Mutating a minibinder against a bacterial ArsR-type protein

The target is a bacterial protein containing an ArsR-type helix-turn-helix domain. Its binding site combines a helix bearing exposed hydrophobic side chains with neighboring strands, loops and a second helical patch, fringed by charged residues.

Target sequence: MKTLTIGIMSQDKIRERVLAIAKGDITPVENEPKIWFTSMRSLAEVLSDENRALLKVIFEQNPQSISSLAAMTGRKSSNLSRTLKTMSNYGIVEMRRENHHVRPIARATDFQILAA

The starting binder, a helical protein of 72 residues: SEELRKELREVVEKLEEAFAEFERRFPEDEEPPESYYLYSVQKMAEDLDAEELKLIIRRLRIWMKRLEEAMQ

This is the structural model for those sequences.
């Protein structure tokens, strides 16, 4: 089980950081936030109570597919797919292709939030 | 440019696969912090000009080479 550190940073500052890393002016380190949101609102929408509970189900039950996860949670597959895709874009979920199914993997279940 | 954005997407995809392989081969090691940089890059790729894209691609290729050497 992994805890991810999440930071809040404006889009302009994220851009500056991306370019500074590319130039070699700074280097990512292990104790800094790994994932960045532009606002507390967007963070709360993605890491809602329901979505964090979903991450725990994924981690604990290790579903083999989105359809299996839907059966486990009683949620519609289409809503899960959209939610999982969003979390995957942030790096919170990995969508791993296996056979003819896509298996969701929770990269974290616990979060530390650093807001400047 | 569309060619540079295509190249960036290809390098990102290959590097994501290499990070996943590293985790499989060395599950006791901490995940490299560079792995999370890719999500920031992909989110802003459409806003980057050609020189900025070239800088990022060069950085990712350096990381790719180092990761490949670490897995030997």
């Amino acid at each position: 089980m992994k805890t991810l550190t999440i930071g809040i940073m404006s889009q302009d500052k994220i851009r500056e950081r991306v370019l500074a890393i590319a130039k070699g002016d700074i280097t990512p380190v292990e104790n800094e936030p790994k994932i960045w949101f532009t606002s507390m609102r967007s963070l709360a929408e993605v890491l809602s109570d329901e979505n964090r509970a979903l991450l725990k189900v994924i981690f604990e039950q290790n579903p083999q597919s989105i359809s299996s996860l839907a059966a486990m949670t009683g949620r519609k597959s289409s809503n899960l797919s959209r939610t999982l895709k969003t979390m995957s874009n942030y790096g919170i979920v990995e969508m791993r292709r296996e056979n003819h199914h896509v298996r969701p993997i929770a990269r974290a279940t616990d979060f530390q939030i650093l807001a400047a | 440019s569309e060619e540079l954005r295509k190249e960036l997407r290809e390098v990102v995809e290959k590097l994501e696969e290499a990070f996943a392989e590293f985790e499989r081969r060395f599950p006791e090691d901490e995940e490299p912090p560079e792995s999370y940089y890719l999500y920031s890059v992909q989110k802003m790729a459409e806003d980057l000009d050609a020189e900025e894209l070239k800088l990022i691609i060069r950085r990712l290729r350096i990381w790719m080479k180092r990761l490949e050497e670490a897995m030997q």

All structures and outcomes here are computed from models of the interface, not measured. Each candidate mutates the working design, the best binder so far, and its mutations carry forward only if it improves on that design. Residues belong to the binder unless marked as the target's.

The first candidate is Y37→V/R59→I. Y37 lies against target V18 and I21, R59 lies against target A22, and both hydrogen-bond to the backbone there. The result is a far poorer predicted binder, with no reliable placement on the target. Short aliphatic side chains cannot supply those hydrogen bonds, though either mutation could be responsible.

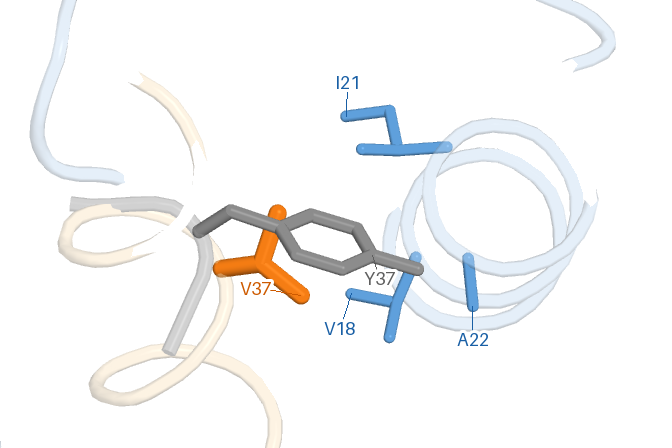
Y37→V beside target V18, I21 and A22, with the old side chain gray, the new one orange and target residues blue. Only one of the repeated predictions is pictured each time, with dashes for its possible hydrogen bonds; the text goes by what most predictions agree on, which may be fewer bonds.

In R25→K/M44→A, R25 has no lasting contact, while M44 rests on target I14, R15 and V18. Predicted binding is essentially unchanged. Alanine still reaches target R15 and V18, and L48 and L55 pick up target L19 and A22, perhaps offsetting the lost bulk.

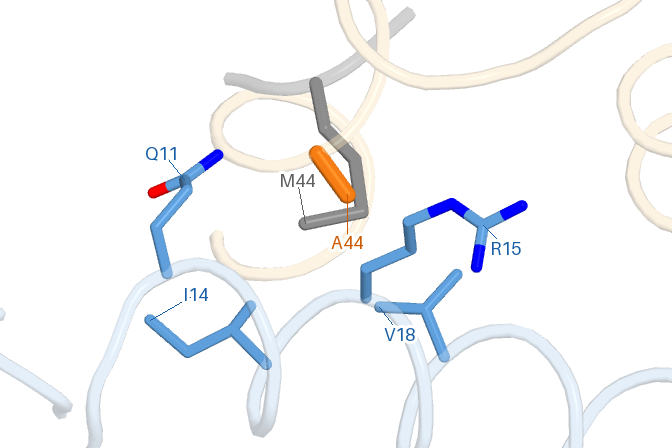
M44→A with target Q11, I14, R15 and V18.

E23→D/M44→R/L48→M changes the same methionine, along with E23 and L48, which graze target R107 and R15 respectively. By the model, this candidate is far less likely to bind, and its position is uncertain. An arginine placed beside target R15 may bring both crowding and repulsion.

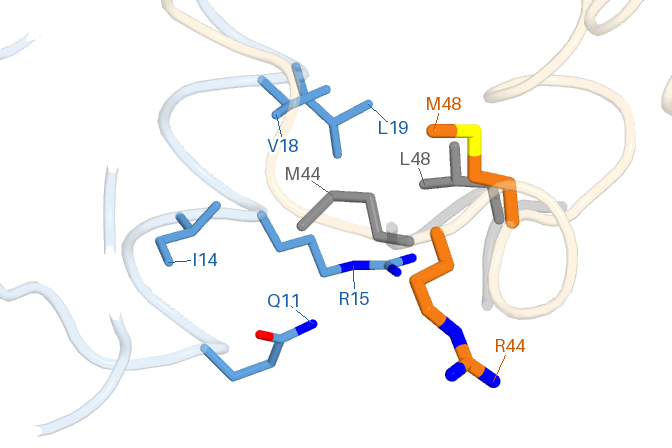
M44→R/L48→M laid onto the earlier design's pose, near target I14, R15, V18 and L19.

K43→S/I56→V shortens residues that touch target Y90 and V18, respectively. There is no clear predicted gain or loss. S43 makes no steady contact and V56 only brushes the target, suggesting that neither original contact is decisive.

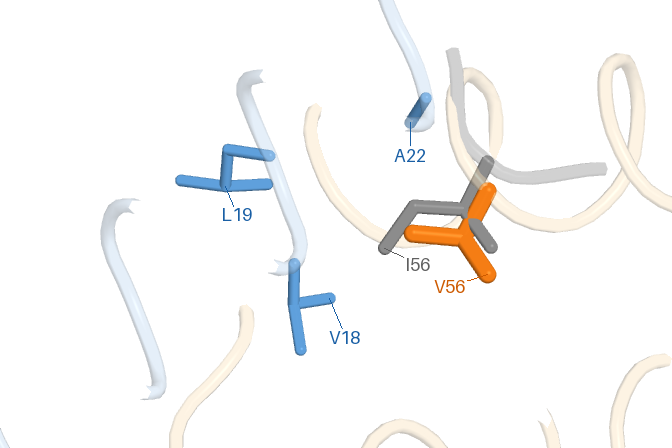
I56→V with target V18, L19 and A22.

Next comes E30→W/P33→A/Y37→T. Binder E30 sits near the target's own E30, P33 lies along target P28 through E30, and Y37 bonds to the backbone of target V18. The predicted loss is large, and no convincing complex forms. Removing the Y37 ring is again a possible cause, as is losing the rigid proline or adding a bulky tryptophan.

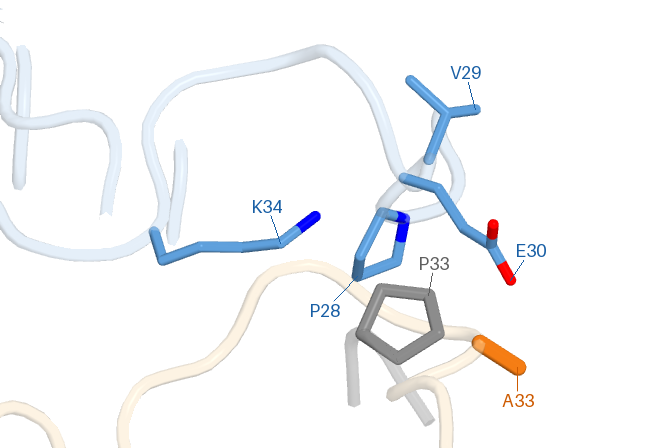
P33→A laid onto the earlier design's pose, beside target P28, V29 and E30.

K43→M/M44→A replaces the lysine on target Y90 and the methionine on target I14, R15 and V18. This is a better predicted binder and becomes the working design. M43 takes over target I14 and makes a backbone hydrogen bond with target Q11, while A44 retains target R15 and V18. Since M44→A gave no advantage alongside R25→K, the flexible, nonpolar M43 probably makes the difference.

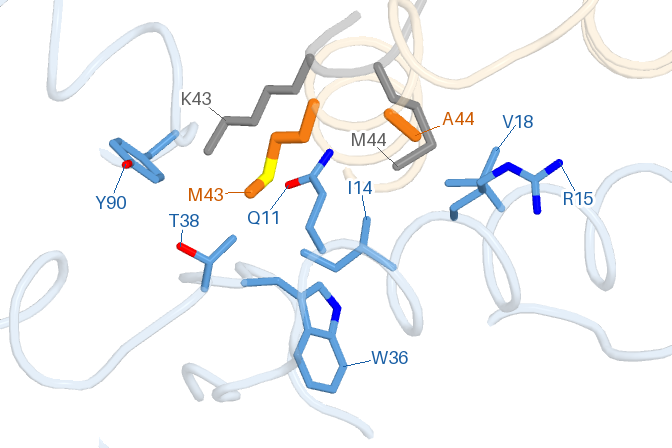
K43→M/M44→A among target Q11, I14, R15, V18 and Y90.

E16→Q/Q42→K alters two residues without steady target contacts. It brings a predicted gain, and both mutations are kept. K42 grazes target N89 and Y39 now leans on it, while P33 leaves target V29 and E30. These small shifts do not clearly explain the improvement.

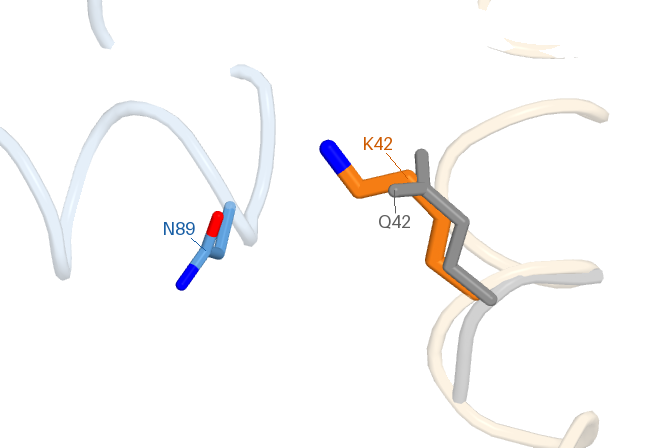
Q42→K beside target N89.

In E31→S/Y36→K, the glutamate forms salt bridges with target K2 and R107, and the tyrosine lies across target L4, K34, I35 and R107. The model finds binding much less likely. S31 makes no lasting contact, and K36 rests only on target K34, with its charge near target R107. Trading an acid and a ring for a net positive charge probably suits this basic patch badly.

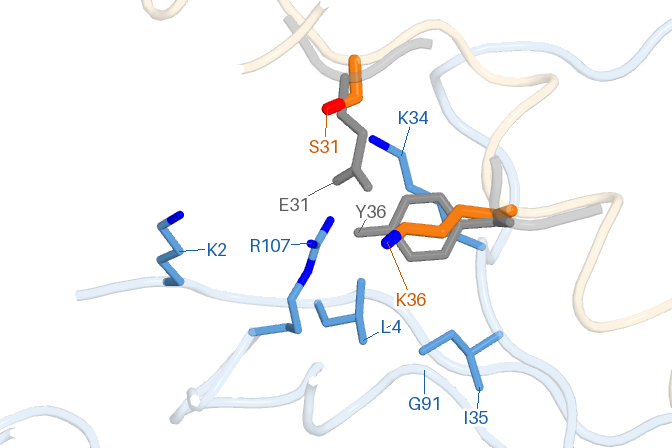
E31→S/Y36→K with target K2, L4, K34, I35 and R107.

A20→N/S40→Y enlarges two lightly engaged residues, A20 near target E94 and S40 near target I14, V18 and W36. The candidate is a poorer predicted binder. N20 hydrogen-bonds to target E94, and Y40 to target E32, W36 and the P33 backbone. However, Y36 loses target L4 and I35, so the new bonds may come at the expense of more useful packing.

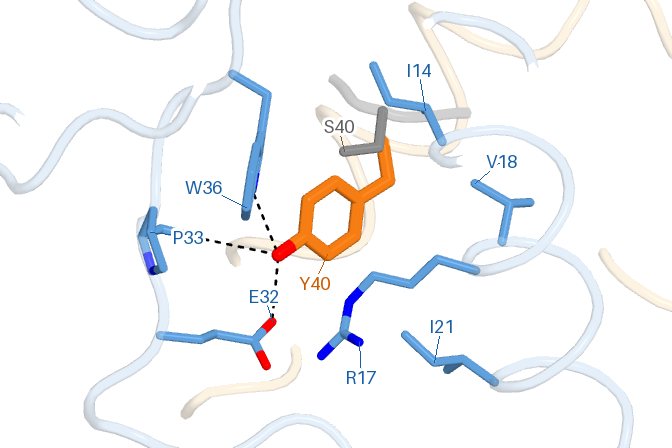
S40→Y with target I14, V18, E32, P33 and W36.

Y39→M/M43→Q/R59→V changes the ring on target N89, Y90 and G91, the methionine on target I14 and the arginine on target A22. A predicted loss follows. Q43 and V59 preserve their predecessors' contacts, and Q43 adds a bond to the backbone of target W36. But M39 holds only target Y90, and Y36 slips from target I35 and R107, which may outweigh that bond.

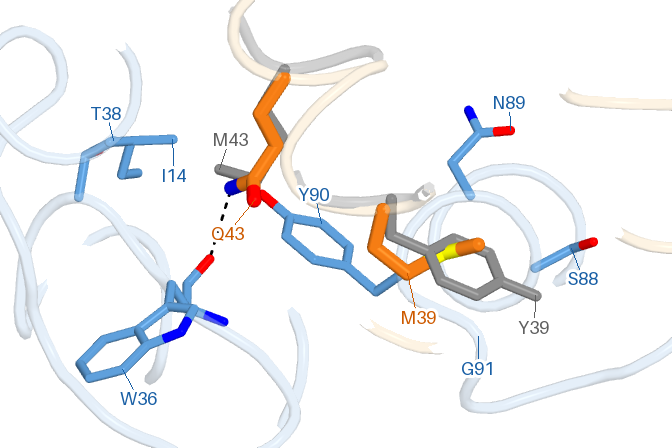
Y39→M/M43→Q near target I14, W36, N89, Y90 and G91.

With A20→R/L48→Q, the affected contacts are a light touch on target E94 and leucine packing against target L19. This is a much poorer predicted binder that the model cannot place with confidence. Glutamine may suit the nonpolar contact poorly, or arginine may be repelled by target R107.

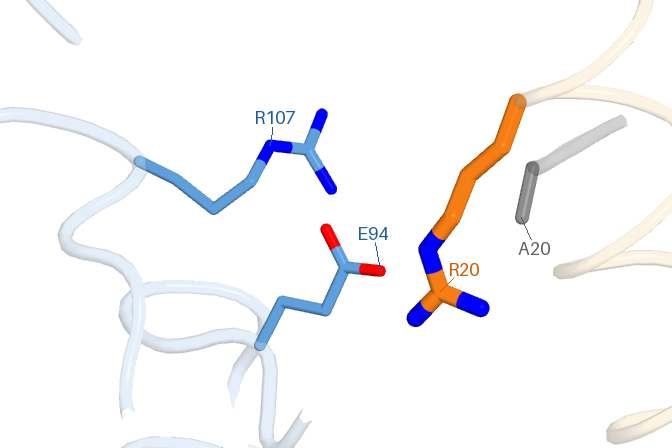
A20→R with target E94 and R107.

A20→T/S40→D returns to the small residues bordering target E94 and target I14, V18 and W36. Binding is less likely, by the model, even though T20 hydrogen-bonds to target E94 and D40 forms a salt bridge with target R17. The contacts do not explain this, although stripping water from polar groups can cost more than their new bonds repay.

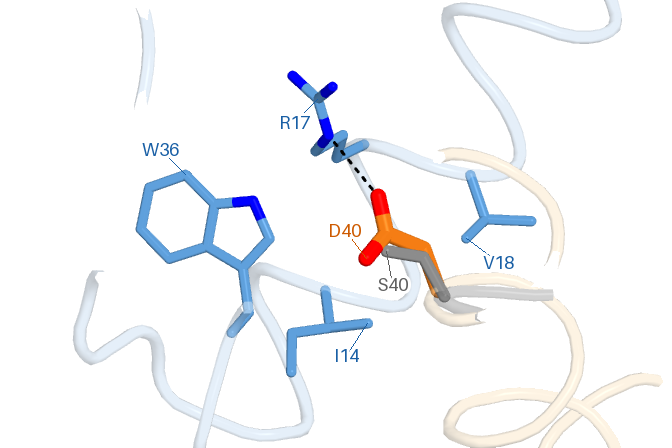
S40→D with target I14, R17, V18 and W36.

M43→Q/A44→K replaces the pair covering target I14, R15 and V18. The outcome is a predicted loss. Q43 only skims target I14 and W36 and loses the bond to target Q11, while K44 lies on target I14 and R15. Polar side chains probably cover this largely hydrophobic surface less well.

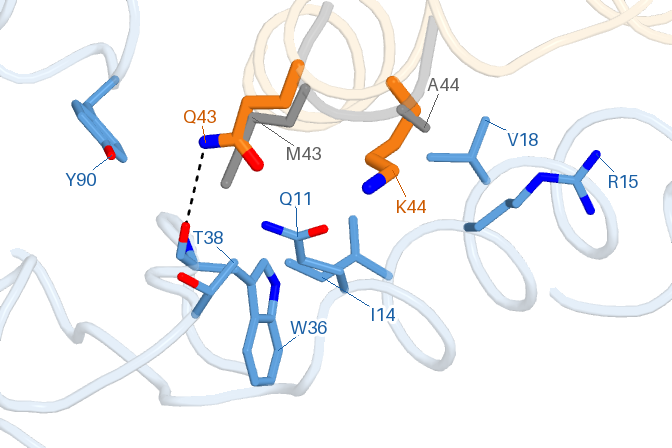
M43→Q/A44→K among target Q11, I14, R15, V18 and W36.

Y39→M/R59→L revisits the tyrosine on target N89, Y90 and G91 and the arginine on target A22. The model rates it far less likely to bind. L59 reaches target I21 and A22, and M43 adds target W36 and F37, but M39 keeps only target Y90 and Y36 loses target L4, I35 and R107. Both candidates with M39 disturb Y36, hinting that the tyrosines seat together, though both also replace R59.

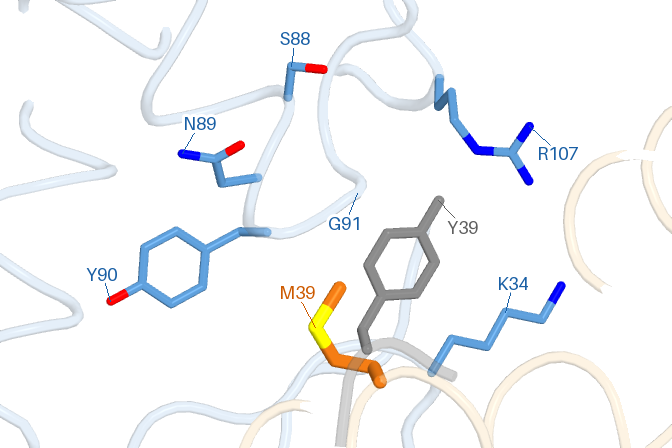
Y39→M with target N89, Y90, G91 and R107.

In A20→E/E31→I/W63→Y, A20 grazes target E94, E31 pairs with target K2 and R107, and W63 rests on target I21. The combination is a better predicted binder and becomes the working design. Y63 keeps target I21, I31 gives up the salt bridges, and E20 touches target E94 despite their like charges. The benefit may arise elsewhere, as F19 now meets target R107 and P33 regains target V29 and E30. No single mutation can be credited.

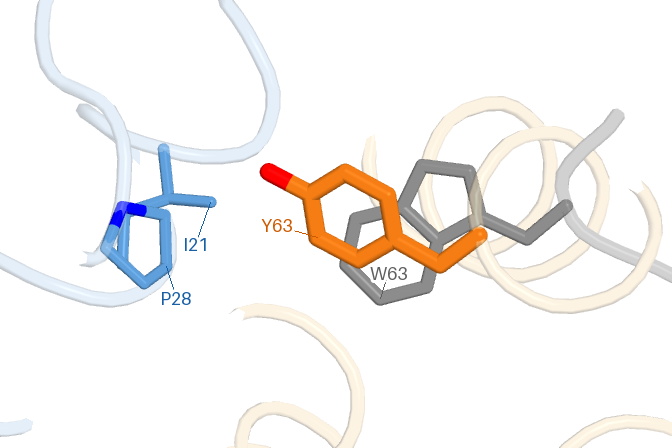
W63→Y beside target I21 and P28.

Y36→K/L55→A/Y63→W changes the ring on target L4, K34 and I35, the leucine on target K23 and the ring on target I21. It produces a large predicted loss. W63 adds target P28, A55 merely brushes target A22, and K36 bonds to the backbone of target E30 and E32 but abandons target L4 and I35. R24 also loses its salt bridge to target E94. Once more, lysine seems a poor substitute for the broad face of Y36.

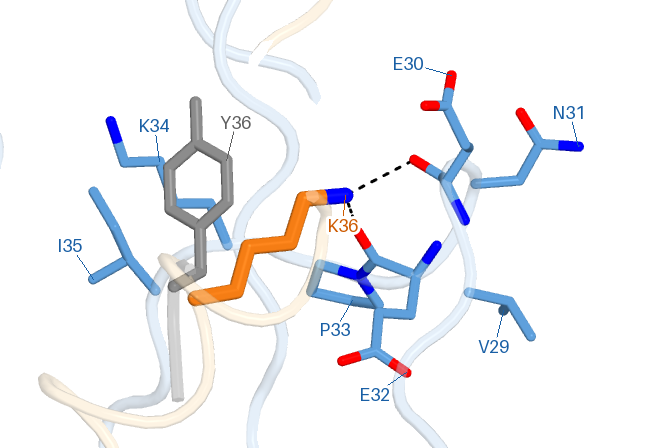
Y36→K with target E30, E32, K34 and I35.

E30→L/Y39→A/R59→V removes an acid near target E30, the ring on target Y90 and G91, and an arginine now bonded to the backbone of target I21 and A22. The candidate is a far poorer predicted binder. L30 has no steady partner, A39 scarcely reaches the target, and V59 touches target A22 without hydrogen bonding. Any relief of charge repulsion is apparently too small to compensate.

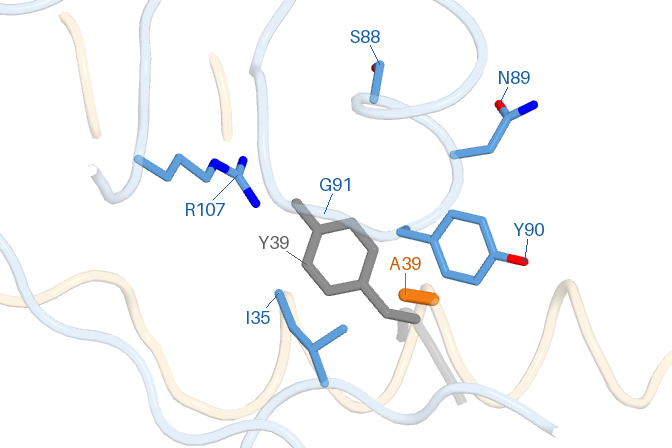
Y39→A with target N89, Y90 and G91.

V41→W/D47→Q enlarges residues that lightly touch target V18 and R15, respectively. By the model, binding becomes much less likely. Q47 engages target Q11, D12 and R15, but W41 finds no stable contact, F19 leaves target R107, and P33 leaves target V29 and E30. The binder may shift toward one end of the site at the other's expense.

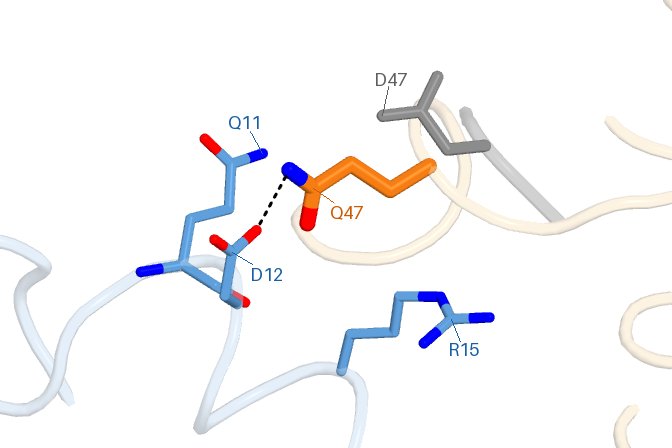
D47→Q with target Q11, D12 and R15.

The best design overall carries E16→Q/A20→E/E31→I/Q42→K/M44→A/K43→M/W63→Y. It is a far better predicted binder than the start, with a confidently modelled interface.

Its sequence: SEELRKELREVVEKLQEAFEEFERRFPEDEIPPESYYLYSVKMAAEDLDAEELKLIIRRLRIYMKRLEEAMQ

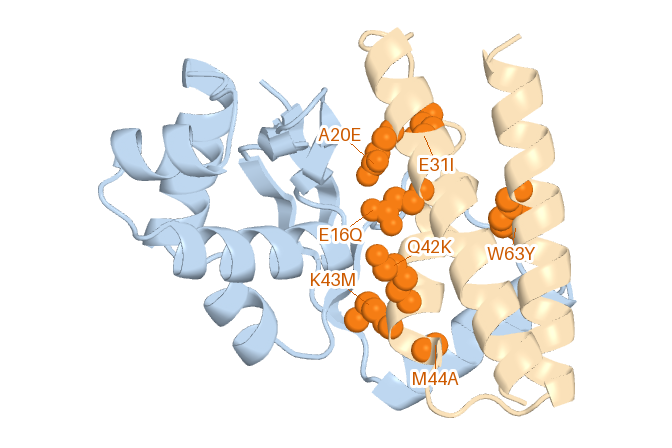
The final complex, with the target pale blue, the binder pale orange and side chains that differ from the start as orange spheres.

Against this target, the predictions favor a binder whose second helix presents tyrosines: Y36 on target L4, K34 and I35, Y37 on target V18 and I21, and Y39 on target Y90 and G91. Every candidate replacing one fares worse, although each also carries other mutations. They also favor a flexible hydrophobic residue at 43, reaching target I14, W36 and F37, beside a small one at 44. In the third helix, the favored arrangement keeps R59 bonded to the backbone of target I21 and A22, E52 paired with target R15, and an aromatic ring at 63 on target I21. From the first helix, F19 and E23 meet target R107, and R24 pairs with target E94.

The predictions argue against positive charge at 36 or 44, glutamine at 43, and larger residues at 40 or 41, again on evidence from combined mutations. Added hydrogen bonds and salt bridges do not ensure a predicted gain, especially when the existing aromatic packing is disturbed.